Side-chain swaps in a minibinder against a Yersinia DUF6979 family protein

This site on a DUF6979 family protein from Yersinia poses a problem of mixed chemistry. Two adjacent phenylalanines and a loop isoleucine offer nonpolar surface, but they lie among acidic, basic and other polar side chains. A binder has to cover the greasy parts while leaving the polar groups either a partner or access to water.

Target sequence: MKKSGIDMGIYGDTAVEVVKHYIRGQDLEESWLRQITFFTTSEVSREKGCPRSAFLGLCENGWVKGIPPGGYLNKNSPNKDYAIEGAKIVLANPSKQYSASKLWGEAKRAIPEGSSNHNQQMTVVIALMNNDLLQYPPLTE

Starting minibinder, 94 residues: SPDPETPEEIIALVLRVLRERGEEEAARELENYNPEERAHFAERMLRGFQIAKARGITREEIEAILAEFAKELNSFLARQRAEEEGARARGEIQ

Computed backbone of the complex, before any changes:
């Protein structure tokens, strides 16, 4: 039995549902924490910080359609940087099909630190891309 | 009881669950939603029900999740309405 498929889906699916039902002004972290309860009863999975930080980091930097840039993540997180790099990769290669592992492998080559083994952030990136919810940040002056 | 499939059915389910749990204020707030709030709530709860059911979450757990979600959305909407009323009283919006 391969273990990879079930856990890889819930964080991406959560991200997609949060974006699709977003009302301006909602606390995105609270929305994530509530929405994931529809996908799993596991408290460990519900509270996992890496995919949540990746999602919030993409949102605060303008990479998600329908969500304005803002202060959604209260701390710096390497998961944000990895998620943004993953977003750059999939947006630059829209016809290419990525697994989370493959996208992680490419994203970490672009980031000098390269010390993390967290590929859960890439399930968020991939799910958003596959649902046409990912964008390059709008230009601001 | 059968699974809800329409906006009216999911709203009725959530109202019943809230009242069974003693959450009368939350139920009252849901009944007072305007049409846009009601449609958004129904869509979100129906989608959430379908997701949880497909993942094997029990009916009892789904109902608890829906109740908590409703209370959270009620709190958000109450804060939003209070802010709009305050801004209107200060002459900042119409």

Every structure and effect described here rests on computational prediction, not measurement. Each trial alters the binder, beginning from the best design so far.

Trial 1. Helix 4 receives tyrosine in place of Ile65 and glutamine in place of Phe69. The isoleucine rests on target Thr37 and Phe38, and the phenylalanine on target Arg34, Gln35 and Phe38. The pair is predicted to weaken binding greatly and is dropped. No reliable pose emerges. Disturbed packing around target Phe38 is a plausible cause, though neither swap can be singled out.

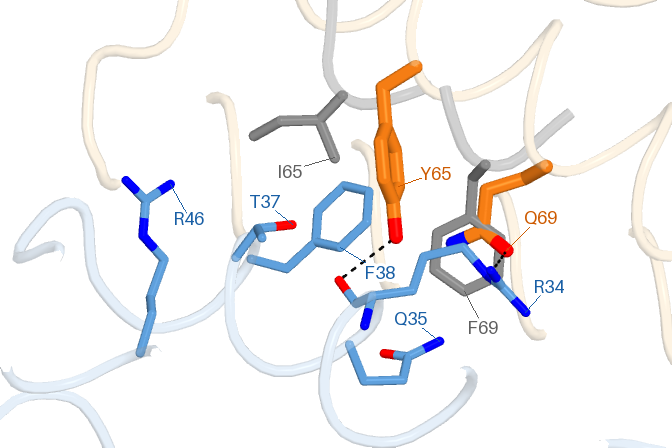
Glutamine in place of Phe69 and tyrosine in place of Ile65 near target Arg34, Thr37 and Phe38, with old side chains gray, new ones orange and target residues blue. In every panel, a dashed line is a polar contact in that particular model; the text goes by what most predictions agree on, which may be fewer bonds.

Trial 2. Helix 3 takes tyrosine in place of Arg44, which lies against target His21. This is predicted to impair binding severely, so the starting design stays. The variant cannot be placed with confidence, leaving no contacts to explain why the ring fares poorly in this background.

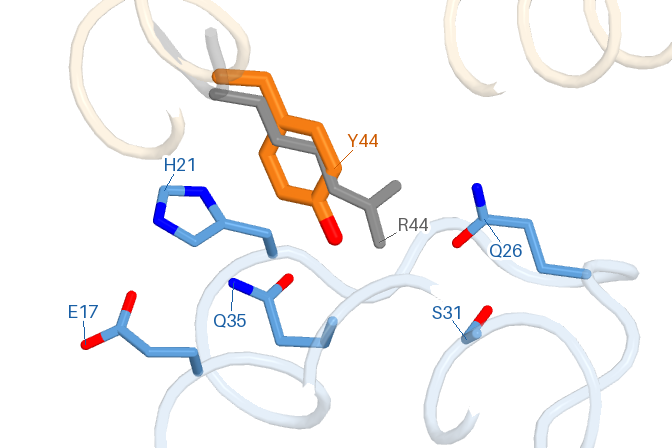
Tyrosine in place of Arg44, with target Glu17, His21 and Gln35.

Trial 3. The swap is aspartate in place of Glu43, a helix 3 residue that only grazes target His21. It is predicted to improve binding and is carried forward. Asp43 forms a hydrogen bond with that histidine. The charge is unchanged, so the likely advantage is geometric: a side chain one methylene shorter may hold the carboxylate where the imidazole can meet it.

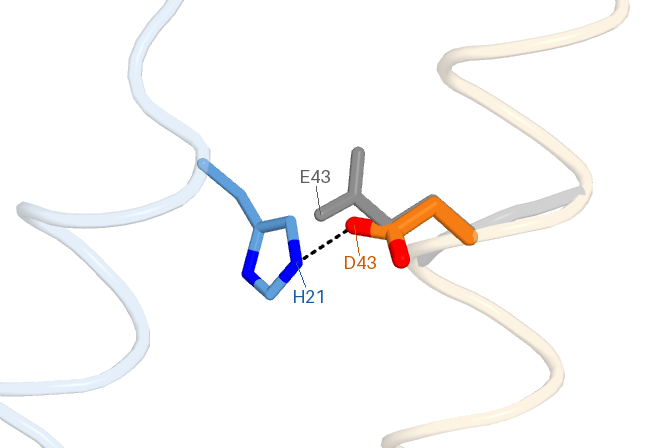
Aspartate in place of Glu43, beside target His21.

Trial 4. Helix 3 receives asparagine in place of Ile51, which contacts target Glu17, Phe38 and Phe39. Binding is predicted to strengthen greatly, making this the best design so far. Asn51 packs against target Phe39 alone, but its neighbors adjust. Binder Ala52 gains a backbone-to-backbone hydrogen bond with target Phe38, binder Arg55 a salt bridge with target Asp13, and binder Ile57 contact with target Thr40. In exchange, binder Arg47 stops packing against target Glu17, and Arg55 loses its hydrogen bond to the backbone of target Phe39. A compact amide may suit this partly charged spot better than a branched hydrocarbon, letting the helix settle.

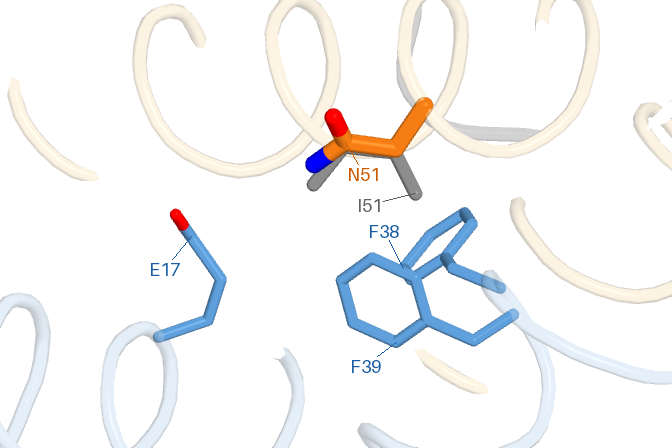
Asparagine in place of Ile51, among target Glu17, Phe38 and Phe39.

Trial 5. This trial combines histidine in place of Arg47 on helix 3 with tryptophan in place of Glu68 on helix 4. The arginine forms a salt bridge with target Glu17, close to target Lys20, while the glutamate brushes target Arg34. Together the swaps are predicted to impair binding sharply, and neither is kept. His47 hydrogen-bonds to target Glu17, Trp68 lies on target Glu30 and Arg34, and binder Arg44 takes over the salt bridge. Among other changes, binder Asp43 loses its bond to target His21. The new contacts apparently fail to repay those they displace.

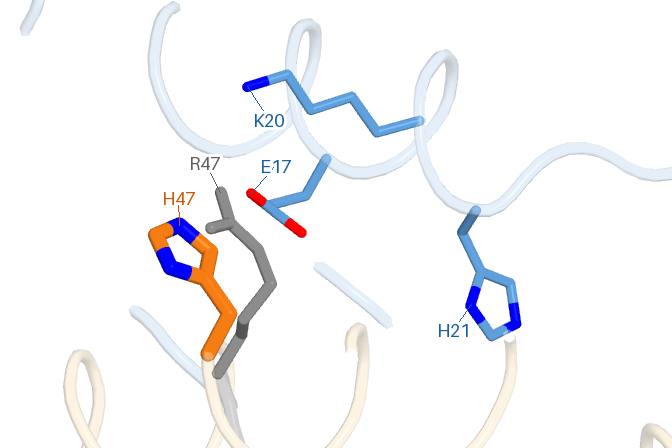
Histidine in place of Arg47, with target Glu17, Lys20 and His21.

Trial 6. Helix 4 takes asparagine in place of Phe69, whose ring covers target Arg34, Gln35 and Phe38. The swap is predicted to weaken binding greatly and is set aside. No dependable pose results. Removing so large a ring may leave a gap that nothing else in this design fills.

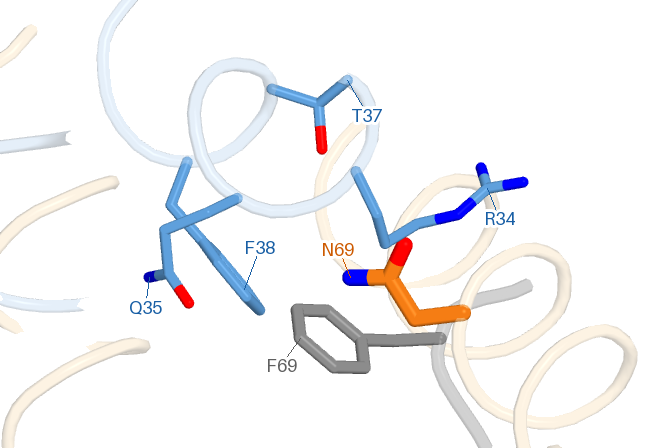
Asparagine in place of Phe69, overlaid on the earlier design's pose near target Arg34, Gln35, Thr37 and Phe38.

Trial 7. The swap is arginine in place of Glu61, on helix 4 and in faint contact with target Thr41. Predicted binding is much weaker, so the glutamate stays. Arg61 packs against that threonine but also approaches target Arg46, and repulsion between the two positive charges probably outweighs the added contact.

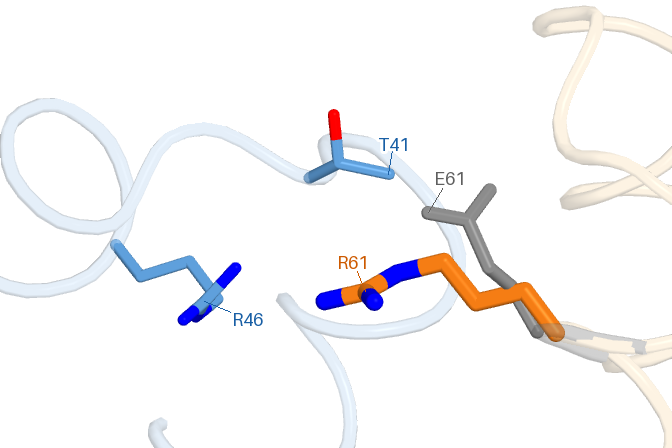
Arginine in place of Glu61, with target Thr41 and Arg46.

Trial 8. Helix 4 receives glutamine in place of Glu72 and lysine in place of Phe76. The glutamate forms a salt bridge with target Arg34 near target Glu30, and the ring lies across the target loop at Ile23, Gly25 and Gln26. The combination is predicted to impair binding heavily and is discarded. Its placement is uncertain. Lysine may be a poor cover for the loop, but its effect cannot be separated from that of removing the acid.

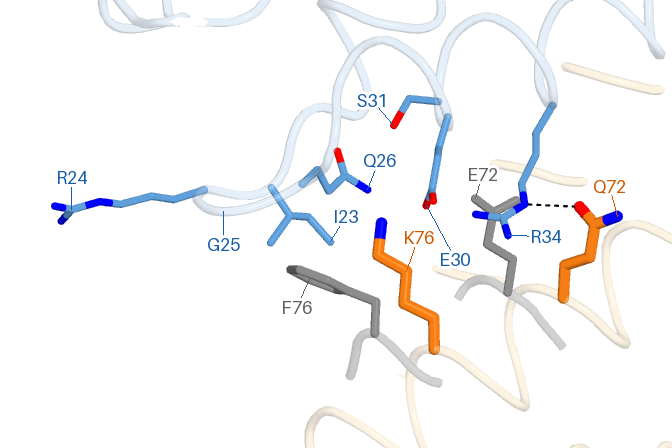
Lysine in place of Phe76 and glutamine in place of Glu72, near target Ile23, Gln26, Glu30 and Arg34.

Trial 9. Leucine in place of Phe49 on helix 3 accompanies glycine in place of Phe76. The first ring scarcely reaches target Phe38, while the second covers the target's Ile23 loop. A large loss of binding is predicted, and both rings are retained. There is no trustworthy pose to inspect. Glycine removes a packing surface and tends to destabilize helices, though the leucine could also disturb the binder's own packing.

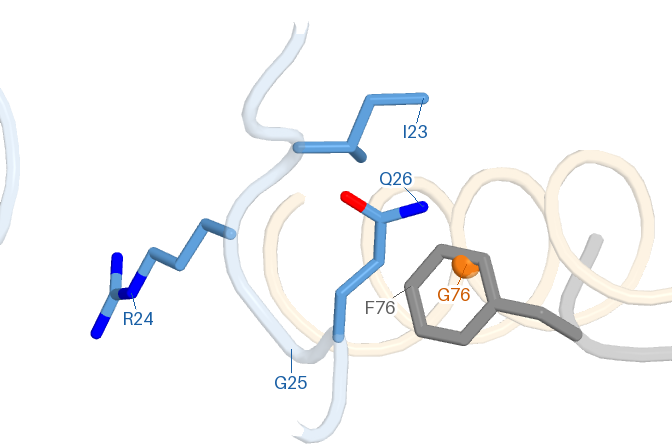
Glycine in place of Phe76, beside target Ile23, Arg24, Gly25 and Gln26.

Trial 10. Helix 3 takes methionine in place of Arg55, which lies along target Ile10 and Phe39 and pairs with target Asp13. This is predicted to weaken binding severely, so the arginine remains. The complex is not confidently modelled. Methionine can imitate arginine's nonpolar stem but not its charged tip, which suggests that the salt bridge matters.

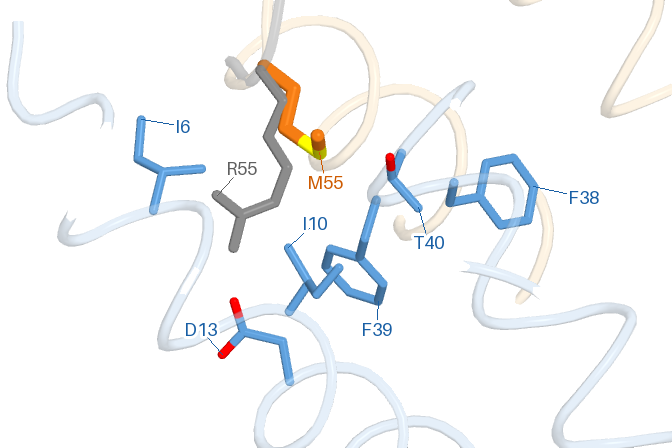
Methionine in place of Arg55, overlaid on the earlier design's pose near target Ile10, Asp13 and Phe39.

Trial 11. This trial joins tyrosine in place of Arg44 with asparagine in place of Phe69. The arginine touches target His21, and the phenylalanine target Arg34, Gln35 and Phe38. The pair is predicted to strengthen binding, and both swaps enter the best design so far. Tyr44 spans target His21, Gln35 and Phe38. Asn69 hydrogen-bonds to target Thr37 and to both the backbone and side chain of target Arg34, while still packing against Arg34 and Phe38. Each swap fared badly alone, the tyrosine in an earlier background. The likely explanation is shared space: tyrosine takes over surface that the phenylalanine vacates, and the smaller asparagine leaves it room while adding polar contacts.

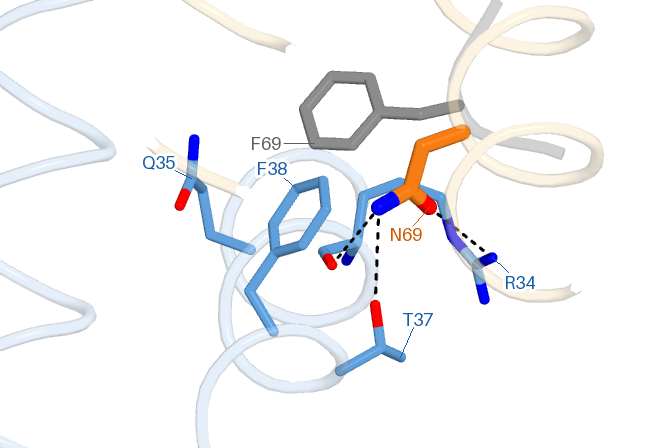
Asparagine in place of Phe69, with target Arg34, Gln35, Thr37 and Phe38.

Trial 12. The swaps are phenylalanine in place of Asn51, which touches target Phe39, and aspartate in place of Phe76, which rests on target Ile23, Gly25 and Gln26. They are predicted to impair binding greatly and are dropped. With no reliable pose, crowding at binder position 51 and lost loop coverage at position 76 both remain possible causes.

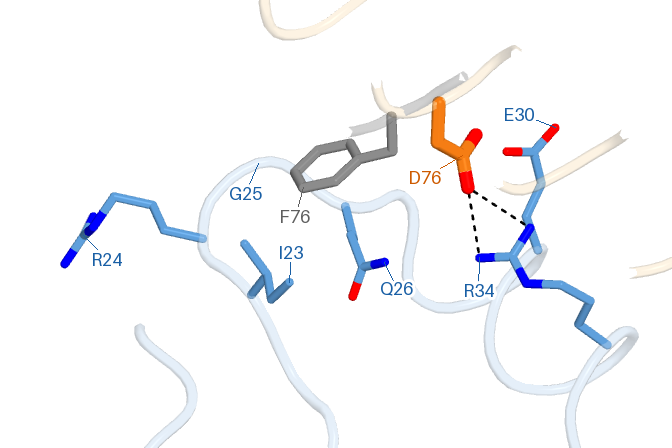
Aspartate in place of Phe76, near target Ile23, Gly25 and Gln26.

Trial 13. Aspartate in place of Phe76 is now the only swap, again replacing the ring on the target's Ile23 loop. It too is predicted to weaken binding greatly and is not kept. Asp76 forms a salt bridge with target Arg34, but the binder shifts and its Asn69 loses the bond to that arginine's backbone. An ion pair seems a poor substitute for broad nonpolar contact with the loop.

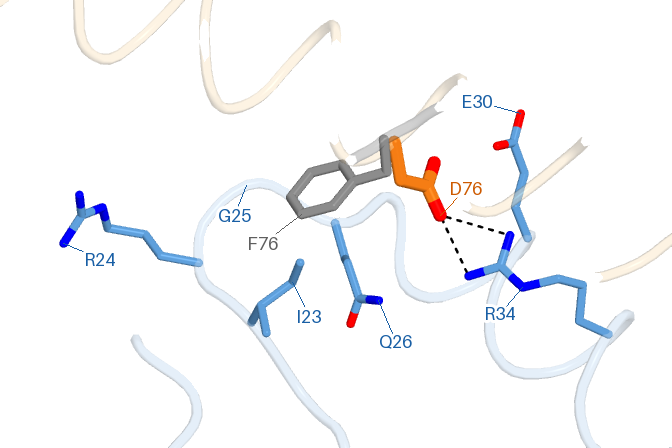
Aspartate in place of Phe76, with target Ile23, Gln26, Glu30 and Arg34.

Trial 14. Helix 3 receives isoleucine in place of Tyr44 and phenylalanine in place of Asn51. The tyrosine contacts target His21, Gln35 and Phe38, and the asparagine target Phe39. Predicted binding falls steeply, leaving the best design so far unchanged. No convincing arrangement of the complex appears. Isoleucine probably lacks the tyrosine's reach, and phenylalanine may be too bulky, but neither is tested alone.

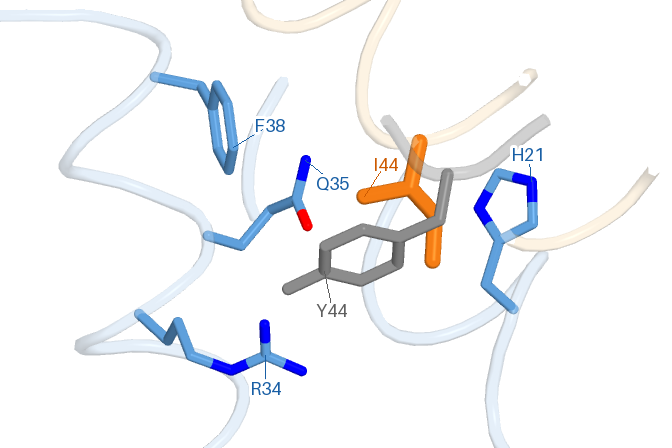
Isoleucine in place of Tyr44, with target His21, Gln35 and Phe38.

Trial 15. Threonine in place of Asp43 comes with methionine in place of Ile65. The aspartate hydrogen-bonds to target His21, and the isoleucine sits on target Thr37 and Phe38. The pair is predicted to impair binding sharply and is rejected. Thr43 hardly reaches the histidine, Met65 keeps the isoleucine's partners, and binder Asn69 loses its bond to the backbone of target Arg34. The lost histidine bond or methionine's extra length could each contribute.

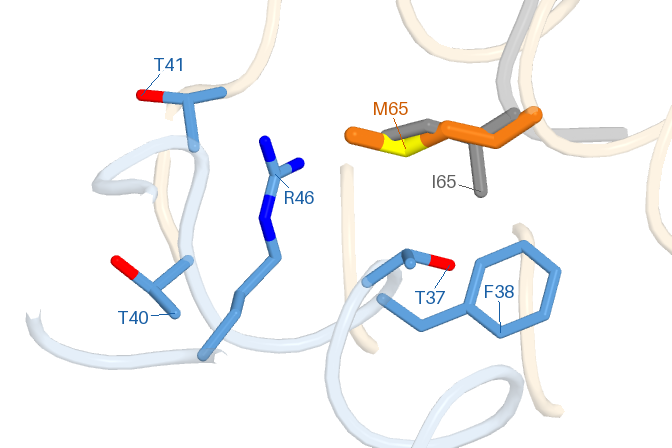
Methionine in place of Ile65, near target Thr37, Phe38 and Thr41.

Trial 16. Helix 4 takes alanine in place of Glu72 and phenylalanine in place of Leu77. The glutamate now packs against target Arg34 without a salt bridge and sits near target Glu30, while the leucine just skims target Ile23. These swaps are predicted to improve binding, and both are carried forward. Ala72 keeps the contact with target Arg34, Phe77 settles against target Ile23, and binder Arg55 picks up packing with target Ile10. Relief of repulsion between the acids and fuller coverage of the loop may both help.

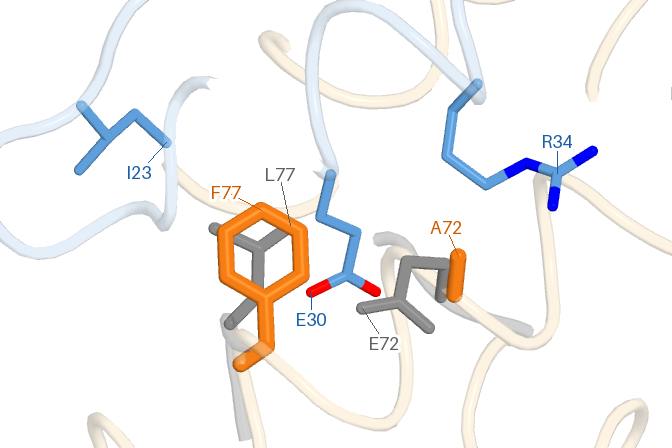
Alanine in place of Glu72 and phenylalanine in place of Leu77, with target Ile23, Glu30 and Arg34.

Trial 17. Helix 4 receives aspartate in place of Glu61, which grazes target Thr41, and valine in place of Ile65, which contacts target Thr37 and Phe38. Binding is predicted to stay essentially unchanged, and the swaps are not adopted. Both shorter residues keep the same partners, probably because they preserve the original chemistry. Binder Arg55 loses a salt bridge with target Asp7, and binder Asn69 its hydrogen bonds to target Arg34, so those links may be dispensable.

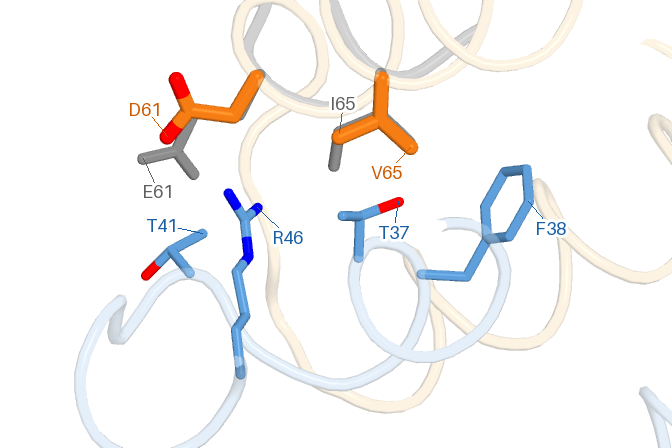
Valine in place of Ile65 and aspartate in place of Glu61, near target Thr37, Phe38, Thr41 and Arg46.

The best design overall comes from trial 16 and carries Asp43, Tyr44, Asn51, Asn69, Ala72 and Phe77. Its interface is confidently modelled, and it is predicted to bind far better than the start.

Final sequence: SPDPETPEEIIALVLRVLRERGEEEAARELENYNPEERAHFADYMLRGFQNAKARGITREEIEAILAENAKALNSFFARQRAEEEGARARGEIQ

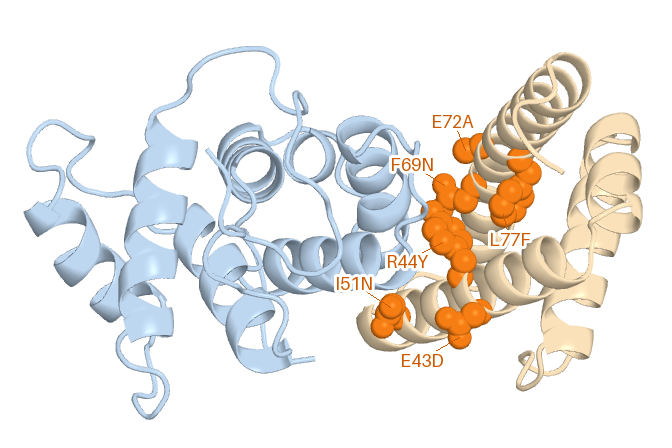
The whole final complex, with the target pale blue, the binder pale orange and side chains that differ from the start as orange spheres.

The predictions favor a binder that surrounds target Phe38 and covers the target's Ile23 loop, with short polar side chains where hydrogen-bonding groups lie close. On binder helix 3, that means aspartate at 43 for target His21, a compact asparagine at 51 beside target Phe39, and arginine at 55 to combine packing with a salt bridge to target Asp13. Binder Arg47 pairs with target Glu17, although its contribution is not isolated. Tyrosine at 44 and asparagine at 69 are favored as a pair.

On binder helix 4, the predictions favor phenylalanine at 76 over the loop, together with the combination of alanine at 72 and phenylalanine at 77. A branched nonpolar residue suits position 65, and either acid suits 61. They argue against a positive charge at 61 near target Arg46, removing the charge at 55, trading the ring at 76 for a charged or tiny residue, and introducing either half of the 44 and 69 pair alone.